# Refining a nanobody against ribosomal protein bL21

The surface this nanobody covers on bL21, a protein of the large bacterial ribosomal subunit, is a patch of β-strands and neighbouring loops. It mixes serines and threonines with hydrophobic residues and several acidic glutamates.

Target sequence: MFAVIKTGGKQYRVATNDVITVEKLEAAAGESVTFPVLLLSGETTLVGAPLVEGASVTAEVVEQTRGEKVIAFKKRRRQNSRRKRGHRQDLTVVRITEIATA

Starting nanobody: EVQVVESGGGLVQPGGSLRLSCAASGFTSDIISDRIAWYRQAPGNQHERVAIINDGGNAYYPDSVKGRFTISRDNAKNTGYLQMNSLKSEDTAVYYCARLLQYRGRPYYYTYWGQGTQVTVSS

A model of the two together, with the target as the first chain:
């Protein structure tokens, strides 16, 4: 059985005990968060409109981390384009502890 | 700090009834949704969600308890209830309340658990 959740503008196909990395959640390691469900696939498939009512995905926060630094070089160089912007996304690692169907 | 406290567990004969309560406190004004769920866990088993009720009062149950358990809420008291009727020995478990709180600006719920209350169905 798996579920599809959406967080941080991205969708994730998850099963119980999966560890996934998502856009930052404002929660400490060890805290539990619960996501609404877009789709639930088990004995039958339920597709949300937009959400599957009564379904939920619970996860435990494992850690807060940061993604790889991205340094953008512009295609066209300017005479004074020595400035670079490094930006890392704050990310959260979670473990899926439970998928509830209804 | 958000606190969740269950009460109402105990020993009951098969066919009997119990009503569990789930009182919550410590809510802040930026909470925009409060869903209430009941879970149970028997020794050696995975926990199972047996009821959930949304803010608007719509409730959902698995087939194992549908028709026997009823979840309800009293929003003025920040309290949820689980009425358990026609209890069977298979319903023996520790019952946990979960409060799923959504805060303004966040598209997910924080899950707050109570400590659990024992329900034992035995003759």

Every structure and every statement about binding here comes from computation rather than measurement. Residues are numbered sequentially along each chain, without an antibody numbering scheme.

At the start, the binder's CDR3 loop lies along target strand S32 to F35 and reaches loop residues L25 to A27. Its framework meets target G54, S56, E98 and A100, while CDR2 rests on target E53 and G54. Each step changes the parent, meaning the best design so far, and is compared with it.

## Step 1: T111Y

For T111Y in CDR3, the predicted outcome is a large loss of affinity. In the parent, T111 lies against target S32, pairs with it backbone to backbone, and hydrogen-bonds to target T34. The variant has no reliable bound arrangement. A bulky ring probably cannot fit where the two backbones run so close, and the parent keeps threonine.

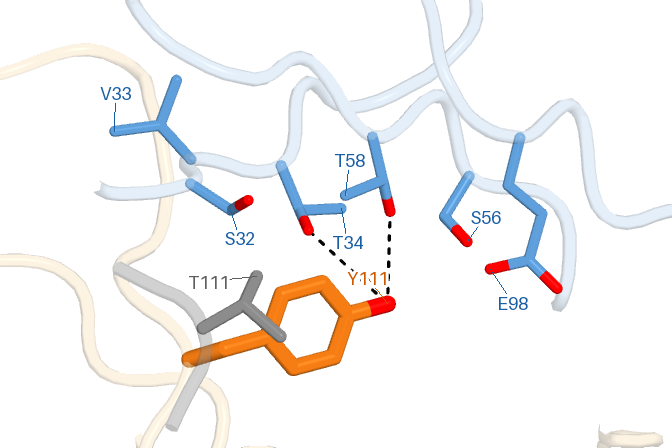
Binder T111Y near target S32, V33 and T34, with the old side chain gray, the new one orange and target residues blue. Each close-up shows one of several predicted models, with close polar atoms joined by dashes; a bond that most other predictions lack is treated as absent in the text.

## Step 2: Y60D

The Y60D variant is predicted to engage the target far less strongly than the parent does. This CDR2 tyrosine rests against target E53 and G54, and with aspartate the binder cannot be placed with confidence. The change removes a broad ring and puts a negative charge near a glutamate, either of which could be responsible. Y60 stays.

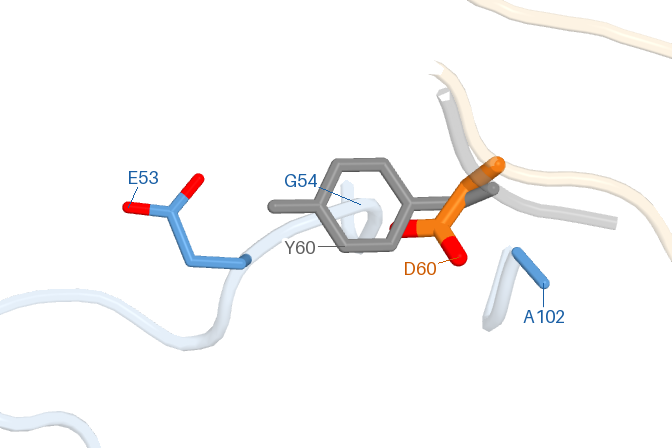
Binder Y60D with target E53, G54 and A102.

## Step 3: L100I

Compared with the parent, L100I in CDR3 produces looser predicted binding. Both side chains touch target T34, and binder Y109 even gains a contact with target P36, so the contacts do not explain the loss. Isoleucine branches closer to the backbone, which may suit the loop less well. The change is dropped.

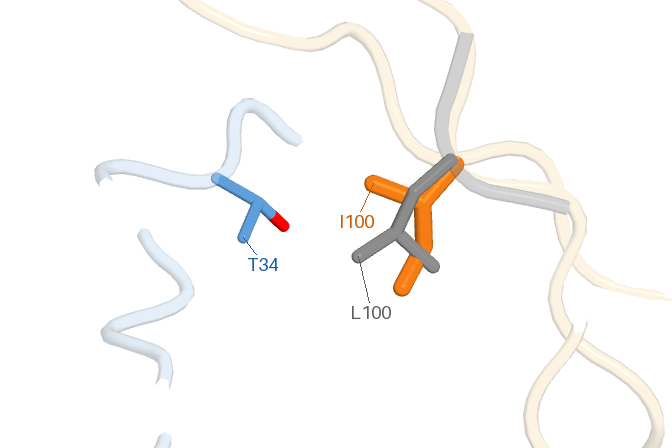
Binder L100I beside target T34.

## Step 4: R35F

The predicted affinity of R35F, set against the parent, comes out about even. This CDR1 arginine only grazes target G54, and phenylalanine makes no lasting contact. Binder H47 also loses its packing against target E98. Neither contact appears to count for much, and the parent is retained.

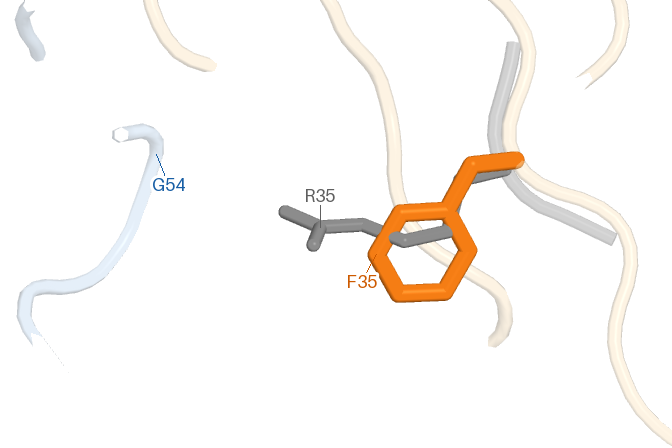
Binder R35F near target G54.

## Step 5: R106Q

With R106Q in CDR3, the binder is predicted to hold the target more tightly. Arginine lies against target E26, whereas glutamine hardly reaches it. Elsewhere, binder Y110 moves its hydrogen bond from the backbone of target E26 to that of A27. Binder R49 gains a backbone hydrogen bond to target E98, and binder T111 gains a bond to the backbone of target T34.

Giving up a positive charge beside a glutamate looks unpromising, but the shorter, neutral side chain may let the surrounding interface settle better. R106Q is carried forward.

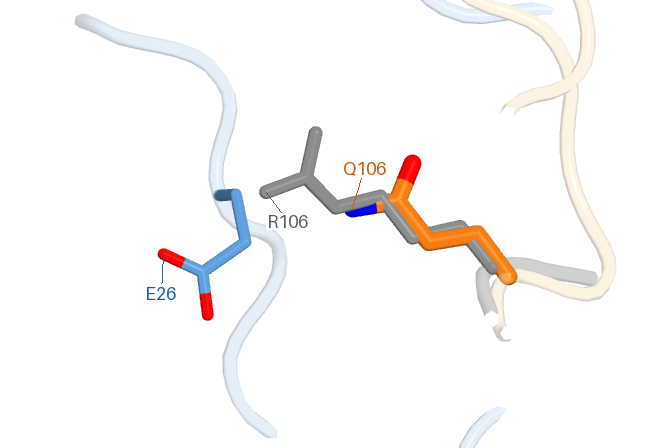
Binder R106Q beside target E26.

## Step 6: T111E

With T111E, predicted binding goes down sharply. The parent's threonine hydrogen-bonds to target S32 and T34, while the glutamate variant finds no dependable placement. A long, charged side chain is probably hard to accommodate against this strand, where it would have to shed water. The parent stands.

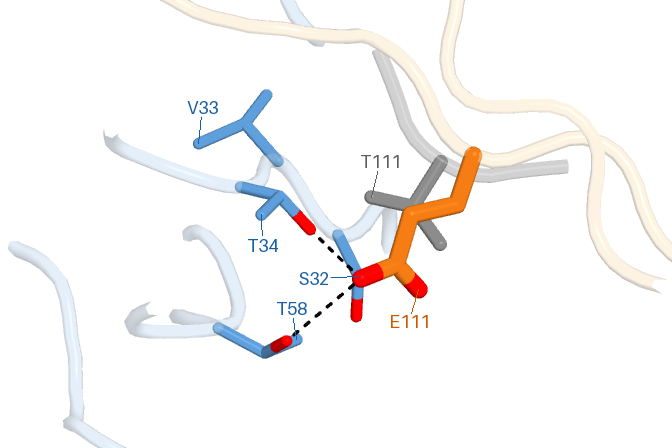
Binder T111E with target S32, V33, T34 and T58.

## Step 7: A59T

For A59T in CDR2, the predicted outcome is essentially unchanged affinity. Neither alanine nor threonine keeps in contact with the target, so the added hydroxyl presumably has no partner there, even though it sits next to binder Y60. The change is not kept.

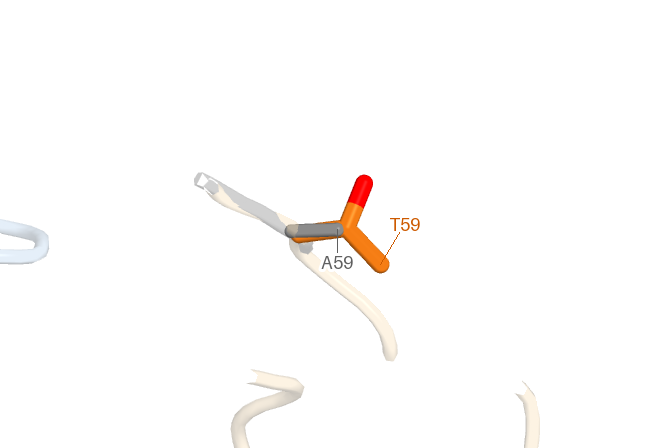
Binder A59T, with no target residue near enough to be drawn.

## Step 8: I52N

The I52N variant is expected to engage the target much less strongly than the parent does. I52 in CDR2 merely brushes target G54, yet asparagine leaves the arrangement of the complex uncertain. So light a contact does not explain the loss. One possibility is that a hydrophobic side chain here supports the binder's own surface. I52 stays.

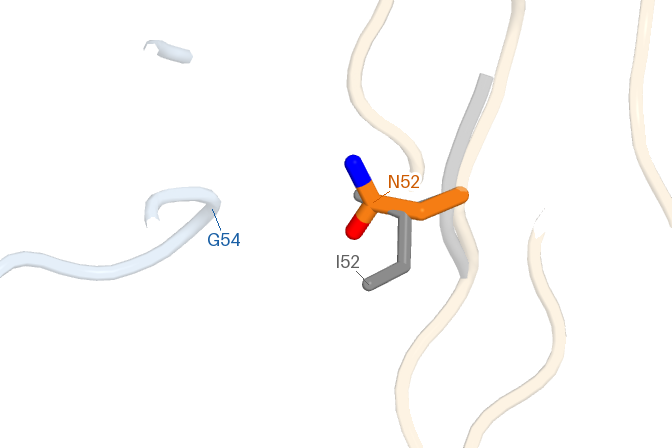
Binder I52N near target G54.

## Step 9: T111S

Compared with the parent, T111S produces far looser modelled binding. Serine still hydrogen-bonds to target T34, but loses the bond to that residue's backbone, along with the pairing and packing at target S32. Three other hydrogen bonds go: binder R49 to target E98, binder Y110 to target A27, and binder W113 to target S32.

Serine lacks only threonine's methyl group, so a hydroxyl alone seems insufficient. The branched shape may help hold the backbone extended for strand pairing. Threonine is retained.

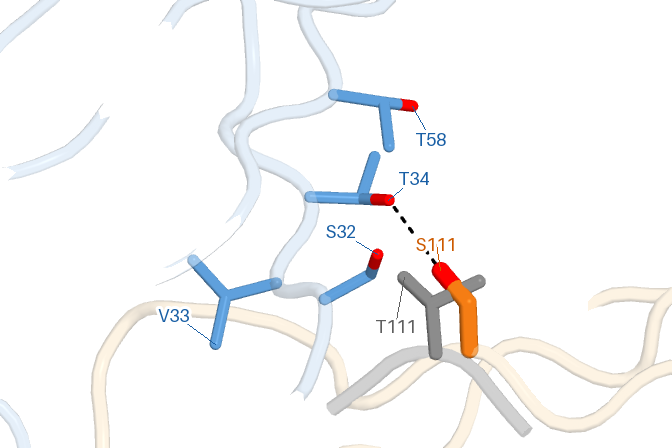
Binder T111S with target S32, V33, T34 and T58.

## Step 10: N54D, Y109N and Y110W

The predicted affinity of the variant combining N54D, Y109N and Y110W comes out far behind the parent's. Beforehand, N54 in CDR2 grazes target E53. In CDR3, Y109 pairs with the backbone of target T34, and Y110 lies over target E26 and A27, hydrogen-bonding to the latter's backbone.

The variant yields no trustworthy complex. Repulsion from target E53, the loss of one ring or the enlargement of another could each contribute, and this step cannot separate them. All three changes are dropped.

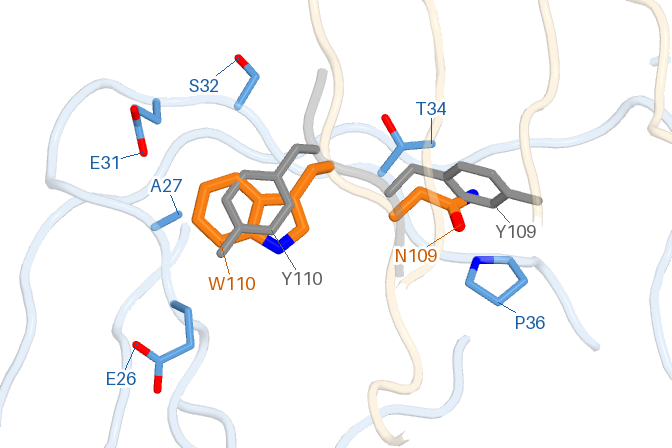
Binder Y110W and Y109N near target E26, A27, S32 and T34.

## Step 11: G56D, L100E and Y110H

Once G56D, L100E and Y110H are introduced, the binder is predicted to bind more tightly. Position 56 in CDR2 has no stable target contact before or after. Binder E100 rests on target T34 as leucine did, plausibly through its methylene groups. The smaller H110 keeps contact with target A27 but gives up tyrosine's hydrogen bond and its packing against target E26.

The bonds that binder R49 and T111 gained in step 5 also disappear, so the contacts do not account for the improvement. No single change can take the credit, and all three enter the new parent.

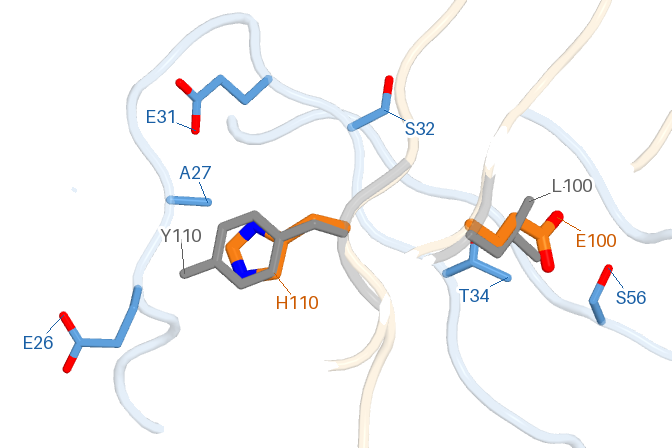
Binder Y110H and L100E near target E26, A27, T34 and S56.

## Step 12: Y108L

With Y108L in CDR3, computed binding drops steeply. Tyrosine sits against the hydrophobic target residues L25, V33 and F35 and hydrogen-bonds to the backbone of target E26. Leucine touches the same hydrophobic residues but lacks that bond. The site seems to need more than a greasy side chain, perhaps the hydroxyl, the flat ring or both. Y108 stays.

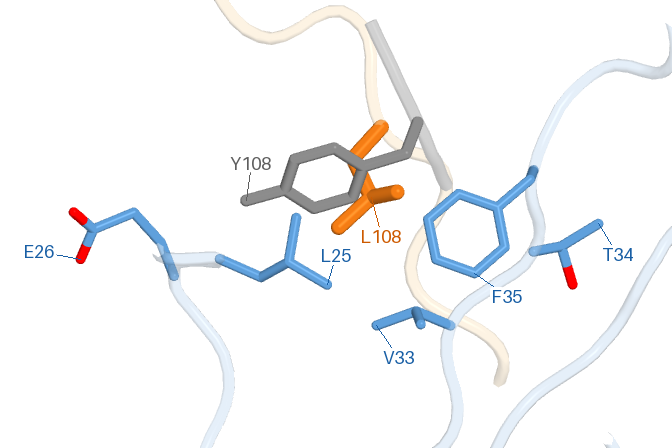
Binder Y108L among target L25, E26, V33 and F35.

## Step 13: Y109D

For Y109D, the predicted outcome is a large loss of affinity. Y109 pairs backbone to backbone with target T34 and also leans against it, whereas the variant cannot be positioned reliably. Aspartate has the same backbone atoms, but it is a poor strand former with little packing surface, which may undermine the pairing. The parent is unchanged.

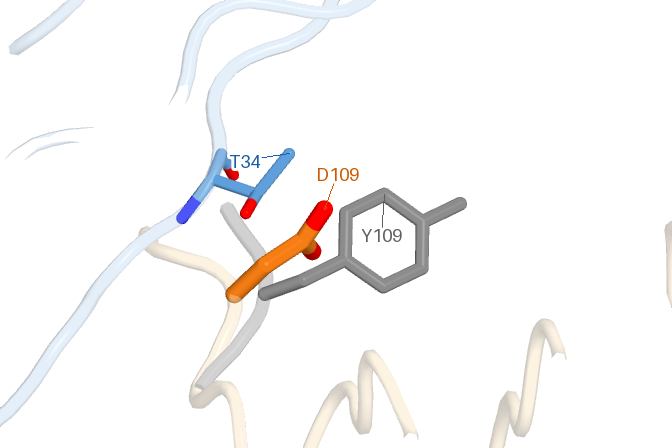
Binder Y109D beside target T34, with the variant overlaid on the parent's pose.

## Step 14: P107G

The P107G variant is predicted to engage the target more strongly than the parent does. Both residues only skim target P36, so the contacts offer no explanation. Proline restricts the backbone while glycine frees it, which may let CDR3 seat the neighbouring Y108 with less strain. P107G is carried forward.

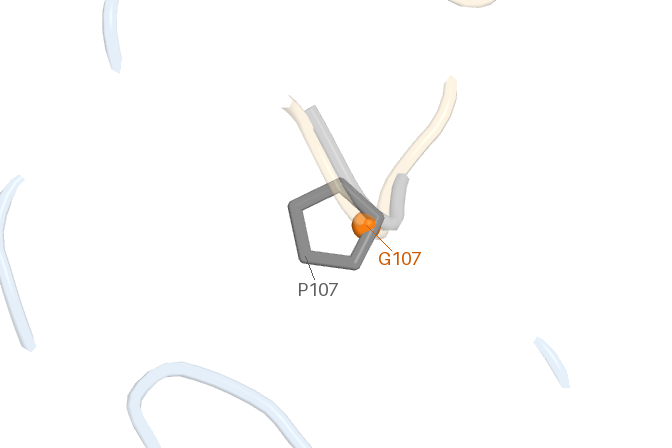
Binder P107G, with no target residue close enough to be drawn.

## Step 15: T111N

Compared with the parent, T111N produces looser predicted binding. Asparagine preserves the pairing and packing at target S32 and the hydrogen bond to target T34. It adds a bond to target S32 and a contact with target V33, while binder W113 loses its own bond to that serine.

The preserved pairing may be why this loss is milder than the earlier ones at this position. Extra contacts still do not guarantee a gain, and threonine remains.

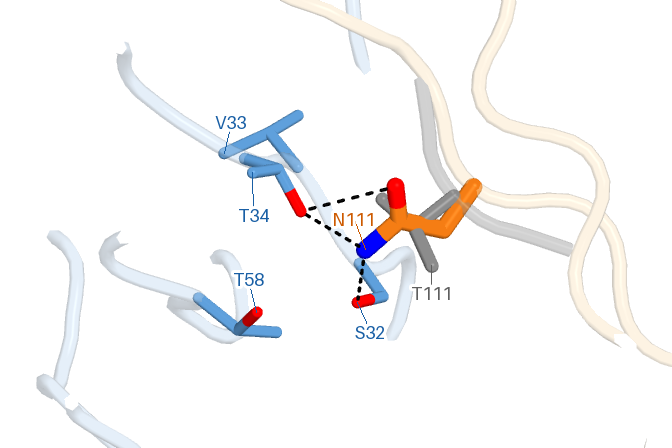
Binder T111N with target S32, V33, T34 and T58.

## Step 16: I52V

The modelled affinity of I52V comes out roughly level with the parent's. Valine brushes target G54 just as isoleucine does. Taken with I52N, this suggests that a branched hydrophobic side chain matters more here than its exact length. The parent keeps I52.

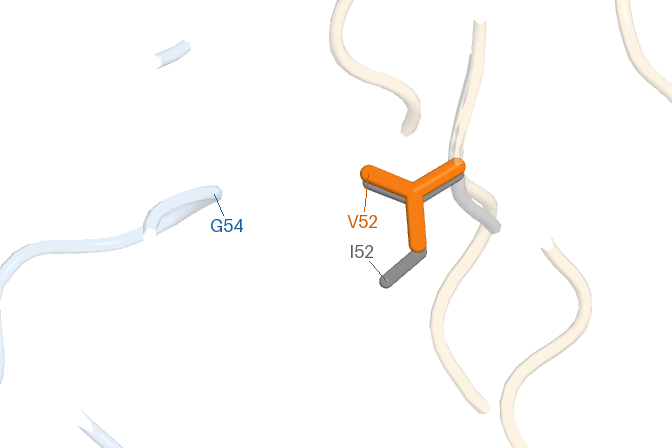
Binder I52V near target G54.

## Step 17: Y108D, Y109T and T111Q

With Y108D, Y109T and T111Q together, the binder is predicted to bind far more loosely. In the parent, these positions cover target L25, V33 and F35 and pair with the backbone at target T34 and S32. No convincing complex emerges for the variant. A charge facing hydrophobic residues is a plausible cause, but the effects cannot be separated. None of the changes is kept.

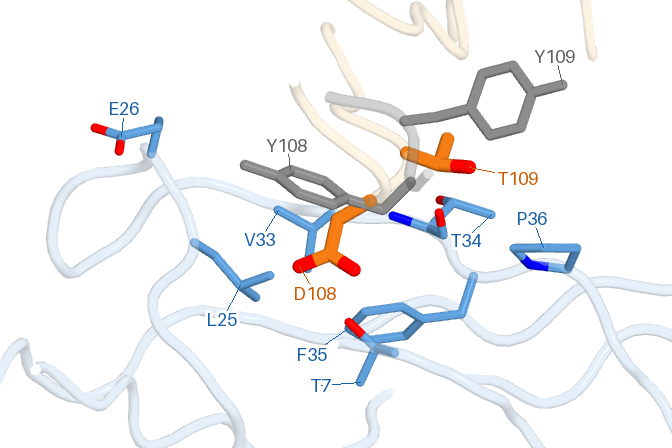
Binder Y108D and Y109T overlaid on the parent's pose, near target L25, E26, V33, T34 and F35.

## Step 18: Y108I

With Y108I, predicted binding falls by a wide margin. Like leucine, isoleucine keeps contact with target L25, V33 and F35 but loses the hydrogen bond to the backbone of target E26. Two differently branched side chains fare alike, which strengthens the inference that tyrosine's ring or hydroxyl matters. The parent is retained.

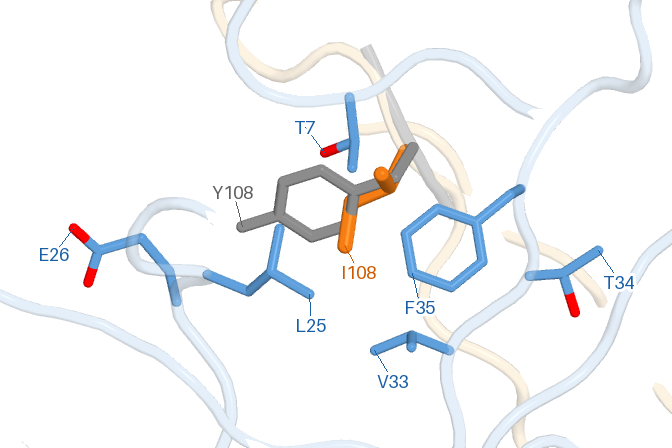
Binder Y108I among target L25, E26, V33 and F35.

## The design with G56D, L100E, R106Q, P107G and Y110H

The best design overall is the parent established in step 14. Its predicted binding is far better than that of the starting nanobody, and its interface is modelled with confidence.

Final sequence: EVQVVESGGGLVQPGGSLRLSCAASGFTSDIISDRIAWYRQAPGNQHERVAIINDDGNAYYPDSVKGRFTISRDNAKNTGYLQMNSLKSEDTAVYYCARELQYRGQGYYHTYWGQGTQVTVSS

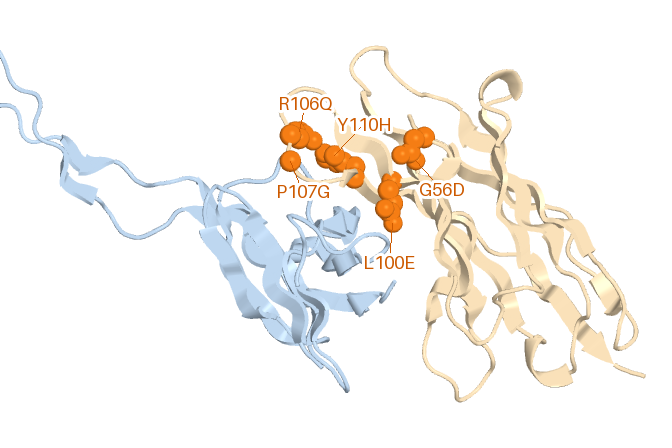
The whole final complex, with the target pale blue, the binder pale orange and the side chains that differ from the start as orange spheres.

## What bL21 wants from a binder

The predictions favor a CDR3 that pairs with target strand S32 to F35 through a tyrosine at binder position 109 and a compact, branched threonine at 111. At binder position 108 they favor tyrosine, which covers target L25, V33 and F35 while bonding to the backbone of target E26.

In CDR2, they favor an aromatic Y60 against target E53 and G54, and isoleucine or valine at binder position 52. The framework completes the modelled interface, although no step tests it directly. Binder Y39 and H47 meet target E98, binder R49 reaches target G54, S56, A100 and T101, and binder W113 bonds to target S32.

The predicted gains lie around this core, with binder Q106, G107 and the combination of D56, E100 and H110. The binder changes that the predictions advise against are aspartate at 60 or 109, asparagine at 52, isoleucine at 100, aliphatic replacements for Y108, and even conservative substitutes for T111.